# A minibinder against a Halieaceae diphosphokinase

The starting design was a 79-residue minibinder that laid its third and fourth helices against 2-amino-4-hydroxy-6-hydroxymethyldihydropteridine diphosphokinase from Halieaceae. Every structure here, and every gain, loss or tie, was computed rather than measured.

Target sequence: MTEVFLGVGSNIDRESNLIAGLDALSALFGDLRTSAVYESEAIGFSGDPFLNMVVRAQSELAVGALQRALRDIEYAHGRPKNAKRFSSRRLDIDILLVGTLAGDIDGVALPRGEVLENAFVLRPLAELAPRHVHPTMNQTFSSLWASYDQPSQPLTRLALAWRGRTLGDDAPLELAS

Starting binder: MEPTLDELERDLSALTDPEEWRAGALEVLAAVERAYEAGPDSDYSAFRLRAVLLAVLRRADPGDRELRRRILRIFERVE

Backbone model:
Amino acid sequence: MTEVFLGVGSNIDRESNLIAGLDALSALFGDLRTSAVYESEAIGFSGDPFLNMVVRAQSELAVGALQRALRDIEYAHGRPKNAKRFSSRRLDIDILLVGTLAGDIDGVALPRGEVLENAFVLRPLAELAPRHVHPTMNQTFSSLWASYDQPSQPLTRLALAWRGRTLGDDAPLELAS
Amino acid sequence: MEPTLDELERDLSALTDPEEWRAGALEVLAAVERAYEAGPDSDYSAFRLRAVLLAVLRRADPGDRELRRRILRIFERVE
Repeated sequence: MTEVFLGVGSNIDRESNLIAGLDALSALFGDLRTSAVYESEAIGFSGDPFLNMVVRAQSELAVGALQRALRDIEYAHGRPKNAKRFSSRRLDIDILLVGTLAGDIDGVALPRGEVLENAFVLRPLAELAPRHVHPTMNQTFSSLWASYDQPSQPLTRLALAWRGRTLGDDAPLELAS
Repeated sequence: MEPTLDELERDLSALTDPEEWRAGALEVLAAVERAYEAGPDSDYSAFRLRAVLLAVLRRADPGDRELRRRILRIFERVE
């Protein structure tokens, strides 16, 4: 079992597709730990705002097989065959971290560069795992979030229920605003 | 006459007894392995075979670590 962190996002039928993604991930991994859900504007194109969150789970899959499983889930939820970067998505699931792996593992760049680049990844990740260390930066996610230029990418925290609970309620210590 | 993967999957979906379901699931897993080993001659794409595995995994008892691990090991080979 290896700890994995996944970014989950949607800007088409956002709440229902995000919930469908969580159900699929729960079937794949069993127990999940989830961040709150954050709304942000689409980056790189004119589109509806995204909902994003981070999921923490334990995986038995090698990185390549994990990527195939997540891509299969995306296709089952309307991913087009020739999906383009910076486009609208019903369901988008990205591998952020796999244990402490760093580099190109099975064609997957780890840790994912968006962890450091995008507030909609870093904020929920820091909320979920504030004391976890980024393997190449050697800083905690809470420290990375504290030094992030937060006004550059505004976020709105939203309440969304999944299986009778508000997402983010079981997250570790909430970060100071 | 050996049942097809489609027939086994359909029969599995109708089972409600946990022990019968688990036995049927093992038959579905074996059929997935045979279909994958047929290679280019298979009637089933790798994507279809992985979809069957994920469907079985979705219904598997979360506490049945042996079955879940077996499903995932087959999943890793089907590319």

Helix 3 reached from target Asp72 and Tyr75 across to target Ala27 and Leu28. Helix 4 covered a nonpolar patch formed by target Leu61, Ala65 and Ala69. Both chains have an Arg68, so I always label target residues; the rest are the binder's. Each step mutated the baseline, meaning the best design so far.

## Helix 3 and its surroundings

Step 1 was Phe47→Glu/Arg50→Ile/Arg58→Asn. Phe47 had rested against target Asp72 and Tyr75, Arg50 had a salt bridge to that aspartate, and Arg58 touched target Ala27. When these mutations were modeled, the complex was severely destabilized, with no reliable pose. Removing a positive charge and adding a negative one beside an aspartate was a plausible cause.

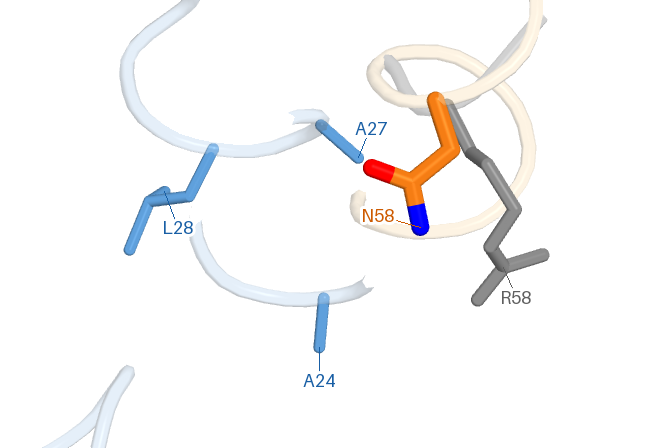
Arg58→Asn overlaid on the baseline pose, with the old side chain gray, the new one orange, and target Ala24, Ala27 and Leu28 blue. In every panel, a dashed line is a polar contact in that particular model; the text goes by what most predictions agree on, which may be fewer bonds.

Step 2, Glu7→Arg/Glu9→Gln, changed two helix 1 residues with no lasting target contact. If I had to sum up the prediction in a word, it'd be worse. The replacements made no steady contact either, so the interface offered no explanation.

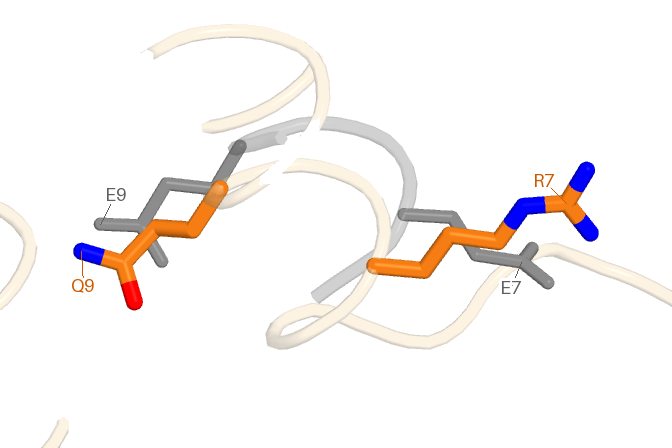
Glu7→Arg/Glu9→Gln, with no target residue near enough to draw.

Step 3, Arg50→Ile/Arg69→Lys/Phe75→Met, altered the salt bridges to target Asp72 and Glu60, plus the ring lying on target Ala69. The complex was predicted to form far less readily, and its geometry was uncertain. I suspect Ile50, which cannot pair with a carboxylate, though nothing isolated it.

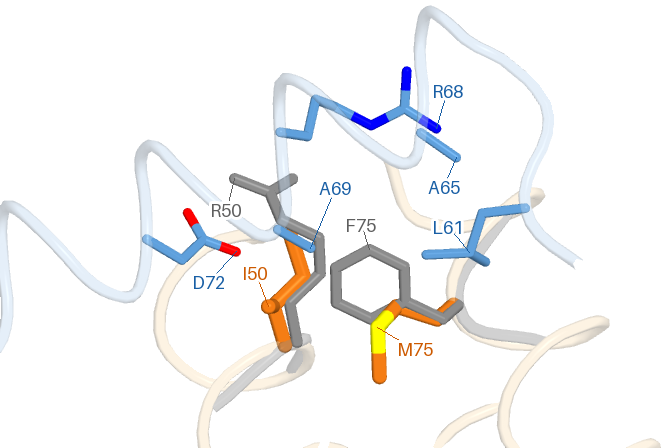
Phe75→Met and Arg50→Ile overlaid on the baseline pose, near target Leu61, Ala69 and Asp72.

Step 4 was Ala51→Met/Glu79→Pro. Ala51 had no steady partner, while Glu79 leaned on target Arg68. In the model, the complex's stability was essentially unaffected, and the baseline stayed. Met51 reached target Asp72 and Ala76, and Arg50 settled against that aspartate. Pro79 only grazed target Arg68, which gained a hydrogen bond from the Val78 backbone. Gains and losses may have canceled.

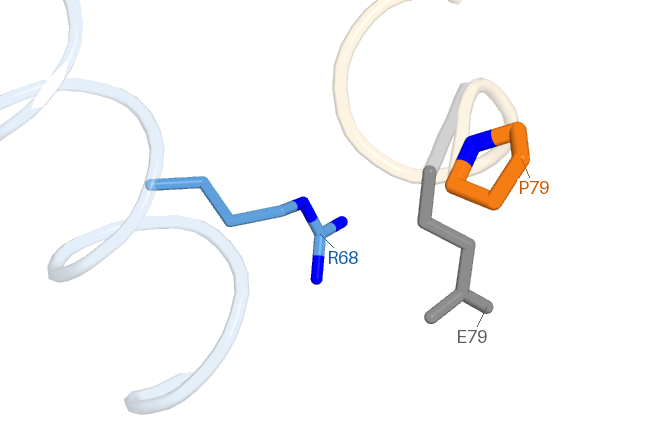
Glu79→Pro beside target Arg68.

## Helix 4 and the target's backbone

Step 5 was Phe47→His/Arg68→Gln/Arg69→Lys. Arg68 had hydrogen-bonded to the backbone of target Ala27 and Leu28, while Phe47 met target Asp72 and Tyr75, and Arg69 met target Glu60. In brief, the prediction was much worse. No dependable pose emerged, perhaps because glutamine lacks arginine's reach and has fewer hydrogen bond donors.

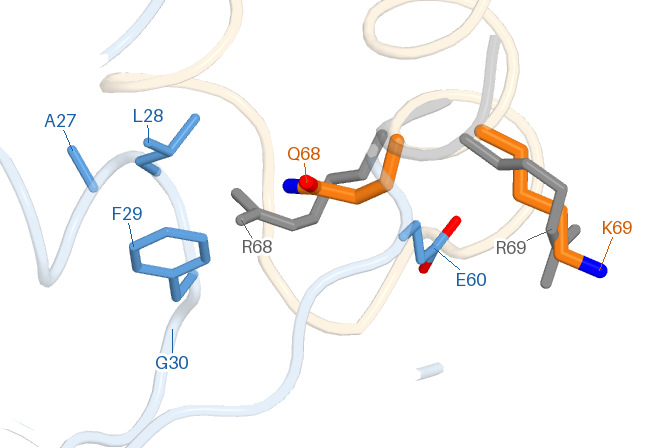
Arg68→Gln/Arg69→Lys overlaid on the baseline pose, near target Ala27, Leu28 and Glu60.

Step 6 was Phe47→Gln/Ile71→Val/Glu76→Gln. Phe47 lay on target Asp72 and Tyr75, and Ile71 had no steady contact. Glu76 sat against target Leu61 and Ala65, hydrogen-bonding to the backbone of target Ala62 and, through its own backbone, to target Arg68. The complex was predicted to form more readily, and this became the baseline.

Gln76 kept those contacts and also nestled against target Ala62, while Arg50 gained contact with target Arg68. Gln47 only brushed the ring's old partners, and Val71 stayed off the interface. A neutral amide is generally easier to bury than a carboxylate, which may suit this nonpolar patch, but the three mutations shared the credit.

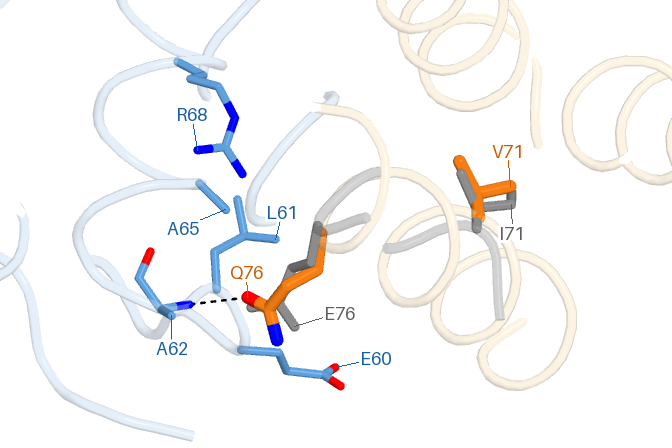
Glu76→Gln and Ile71→Val, with target Leu61, Ala62, Ala65 and Arg68.

## Around target Leu28 and Leu61

Step 7, Leu57→Thr/Arg68→Tyr, replaced the leucine touching target Leu28 and the arginine bonded to the backbone of target Ala27. When modeled, the complex was strongly destabilized and had no trustworthy pose. It probably lost nonpolar packing and a hydrogen bond side by side.

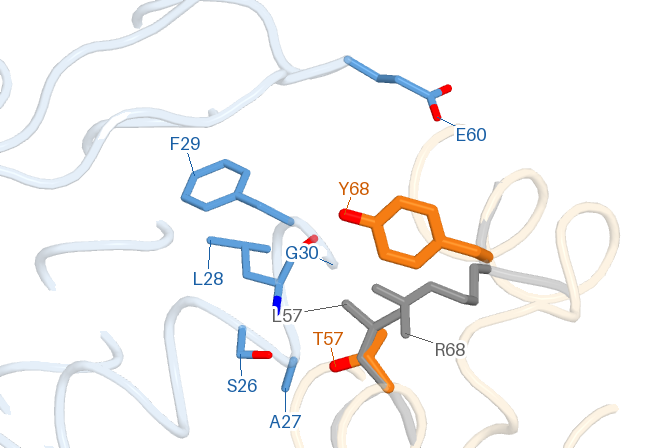
Leu57→Thr/Arg68→Tyr overlaid on the baseline pose, near target Ala27, Leu28 and Phe29.

Step 8 was Arg50→Met/Arg58→Trp/Leu72→Ala. Arg50 had contacted target Arg68 and Asp72, Arg58 target Ala27, and Leu72 target Leu61. My short version of the prediction: far worse. The binder could not be placed reliably. Methionine cannot make the salt bridge, and alanine likely left a gap where leucine had been.

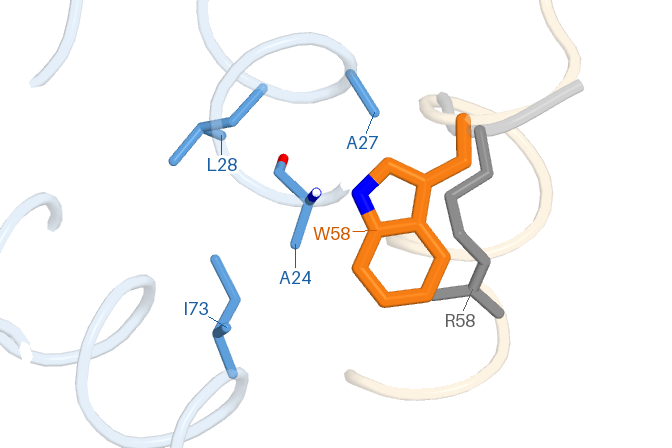
Arg58→Trp overlaid on the baseline pose, near target Ala24, Ala27, Leu28 and Ile73.

Step 9, Leu57→Ile/Gln76→His, changed the contact with target Leu28 and the amide bonded to target Ala62. The complex was expected to form much less readily, with no convincing pose. Shape may have mattered: isoleucine branches close to the backbone, and histidine holds its donors in a rigid ring.

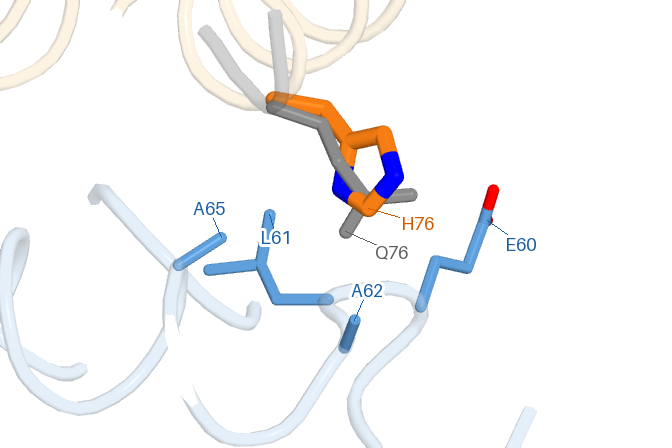
Gln76→His beside target Glu60, Leu61, Ala62 and Ala65.

Step 10 was Arg58→Ile/Leu72→Gln/Phe75→Asn, at residues that had touched target Ala27, Leu61 and Ala69 respectively. The modeled complex was greatly destabilized, leaving its contacts unreadable. Two polar amides were probably poor substitutes for hydrophobic side chains over the nonpolar patch.

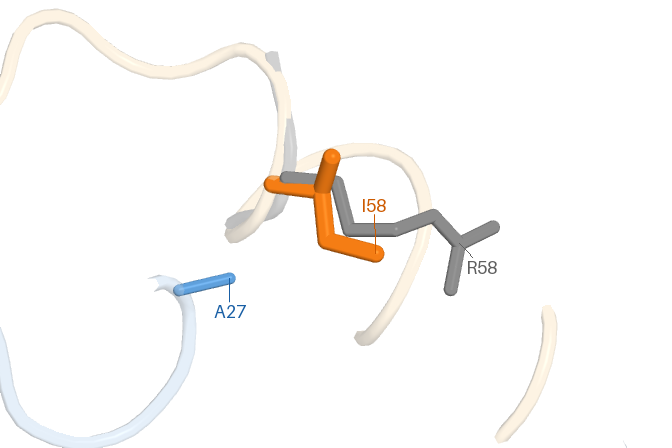
Arg58→Ile overlaid on the baseline pose, beside target Ala27.

Step 11 was Leu54→Met/Arg68→His/Phe75→Glu. Leu54 had skimmed target Leu28, Ala69, Asp72 and Ile73, Arg68 bonded to target Ala27, and Phe75 covered target Ala69. The computed verdict, in two words, was much worse. No clear pose remained. Histidine may have fallen short of the backbone, and Glu75 would have put a charge on a nonpolar surface.

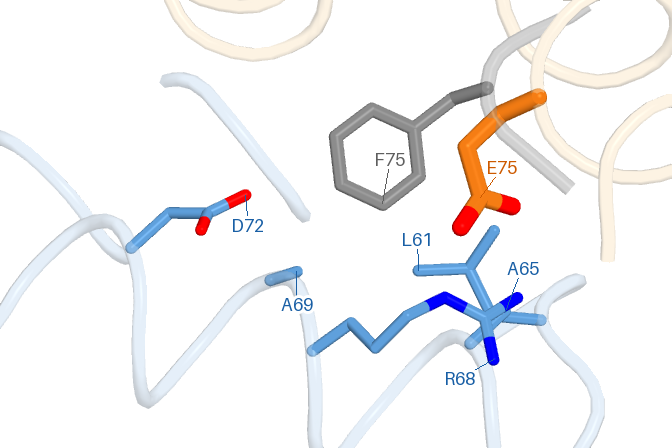
Phe75→Glu overlaid on the baseline pose, near target Leu61, Ala65, Ala69 and Asp72.

Step 12, Arg50→Tyr/Arg58→Tyr/Gln76→Asn, swapped the partners of target Asp72, Ala27 and Ala62. The complex was predicted to assemble far less readily, with no settled arrangement. Tyrosine lacks the charge for a salt bridge, and asparagine, one methylene shorter than glutamine, might have missed its hydrogen bond.

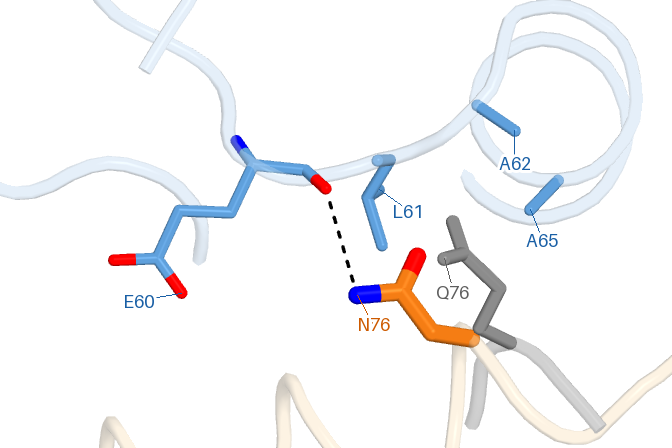
Gln76→Asn beside target Glu60, Leu61, Ala62 and Ala65.

Step 13 was Gln47→Val/Leu54→Tyr/Arg68→Trp. The first two had made only glancing contacts, including with target Asp72, while Arg68 held the backbone of target Ala27. Modeling gave a sharply destabilized complex without a credible pose. The large rings may have crowded the interface, and the arginine's hydrogen bond was presumably lost.

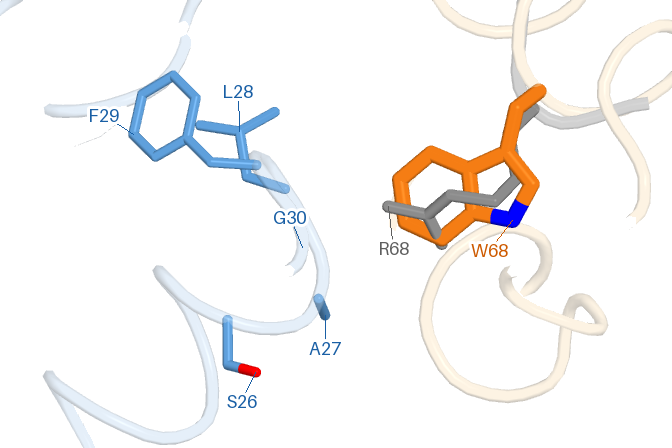
Arg68→Trp overlaid on the baseline pose, near target Ser26 through Gly30.

## Around target Arg68 and Ala69

Step 14, Phe75→Ile/Gln76→Phe, changed the ring on target Ala69 and the amide against target Leu61 and Ala62. I'd sum up the prediction as far worse. There was no reliable pose to inspect, but a phenyl ring cannot hydrogen-bond to the target backbone as the amide did, which seems a likely cost.

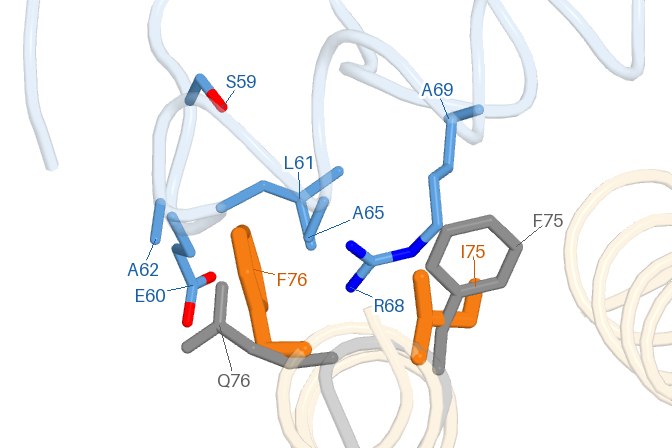
Phe75→Ile/Gln76→Phe, with target Leu61, Ala62, Ala65 and Ala69.

Step 15 was Ala51→Met/Phe75→Leu. Ala51 still lacked a steady contact, and Phe75 still lay on target Ala69. The complex was expected to form more readily, and both mutations joined the baseline.

Met51 pressed against target Asp72. Leu75 lightly touched target Leu28, Leu61, Ala65, Arg68 and Ala69, while Gln76 lost its contact with target Ala65. Methionine probably filled space that alanine could not, while leucine kept position 75 nonpolar. Met51 had only tied when paired with Pro79 in step 4, so either proline masked its benefit or the gain depended on Leu75 or the newer baseline.

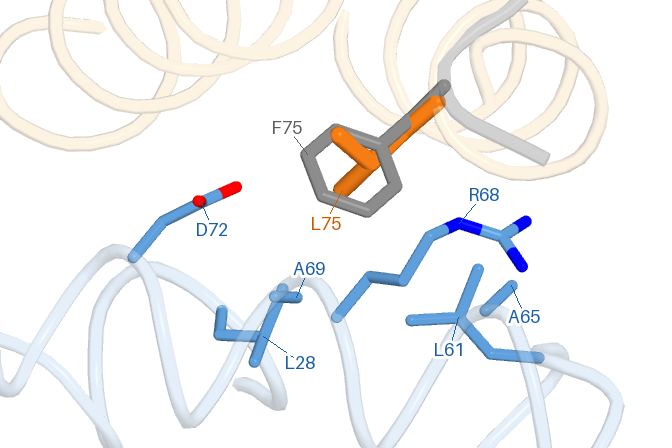
Phe75→Leu among target Leu28, Leu61, Ala65, Arg68 and Ala69.

Step 16 was Leu57→Ala/Asp61→Pro/Glu79→Pro. Leu57 had touched target Leu28, loop residue Asp61 had no steady partner, and Glu79 by now had a salt bridge to target Arg68. When these were modeled, the complex was destabilized.

Ala57 met target Ala27 instead, Pro61 made no steady contact, and Pro79 merely grazed target Arg68. Leu54 gained packing with target Leu28 and Asp72, and binder Arg68 with target Leu28. However, the hydrogen bonds from binder Arg68 to target Ala27 and from the Gln76 backbone to target Arg68 disappeared. The added packing apparently did not repay the polar losses.

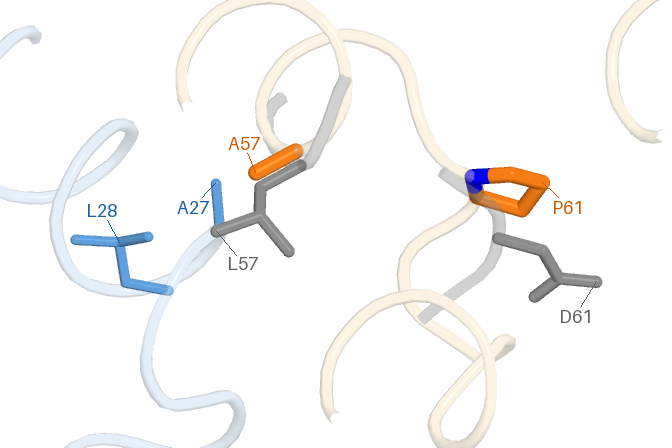
Leu57→Ala/Asp61→Pro, with target Ala27 and Leu28.

Step 17, Glu27→Arg/Glu79→Pro, changed a helix 2 residue without steady contacts and the glutamate paired with target Arg68. In a word, the prediction was worse. Leu57 picked up target Ala27, but the salt bridge and the Gln76 backbone bond to target Arg68 were both lost. That may explain the contrast with step 4, where Glu79 had no salt bridge to lose, although Arg27 could also have contributed.

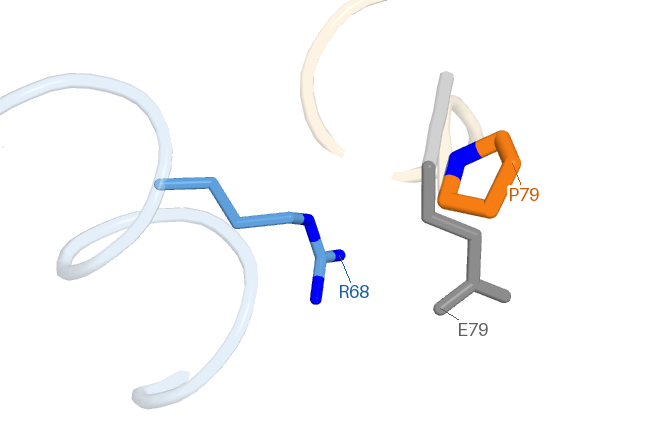
Glu79→Pro next to target Arg68.

## The whole interface

The best design came from step 15 and carried Phe47→Gln/Ala51→Met/Ile71→Val/Phe75→Leu/Glu76→Gln. It was predicted to be far better than the start, with a confidently modeled interface.

Final binder: MEPTLDELERDLSALTDPEEWRAGALEVLAAVERAYEAGPDSDYSAQRLRMVLLAVLRRADPGDRELRRRVLRILQRVE

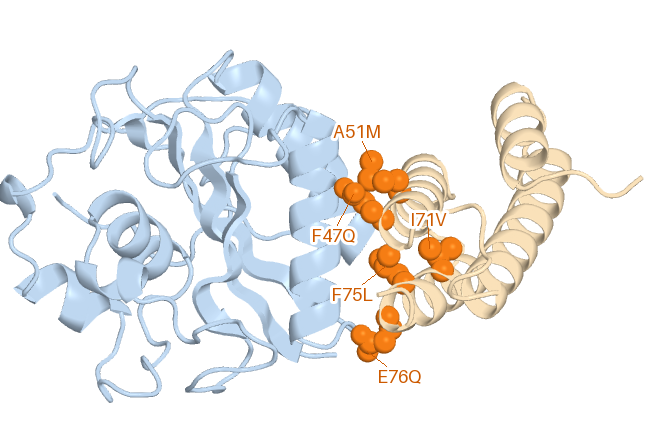
The final complex, with the target pale blue, the binder pale orange, and side chains that differ from the start as orange spheres.

The predictions favor a nonpolar center ringed by well-placed polar groups. On the rim, they favor Arg50 for target Asp72, binder Arg68 for the backbone of target Ala27, Gln76 for the backbone of target Ala62, and Glu79 for target Arg68, with Arg58 lying over target Ala24 and Ala27. Between these, they favor methionine at 51 and leucines at 54, 57, 72 and 75. Position 47 did not need a ring.

They disfavor uncharged replacements for Arg50 or binder Arg68, polar residues at 72 and 75, shorter or aromatic side chains at 76, small or β-branched ones at 57, and proline in place of a salt-bridged Glu79. Every step combined mutations, so each single-position preference is an inference.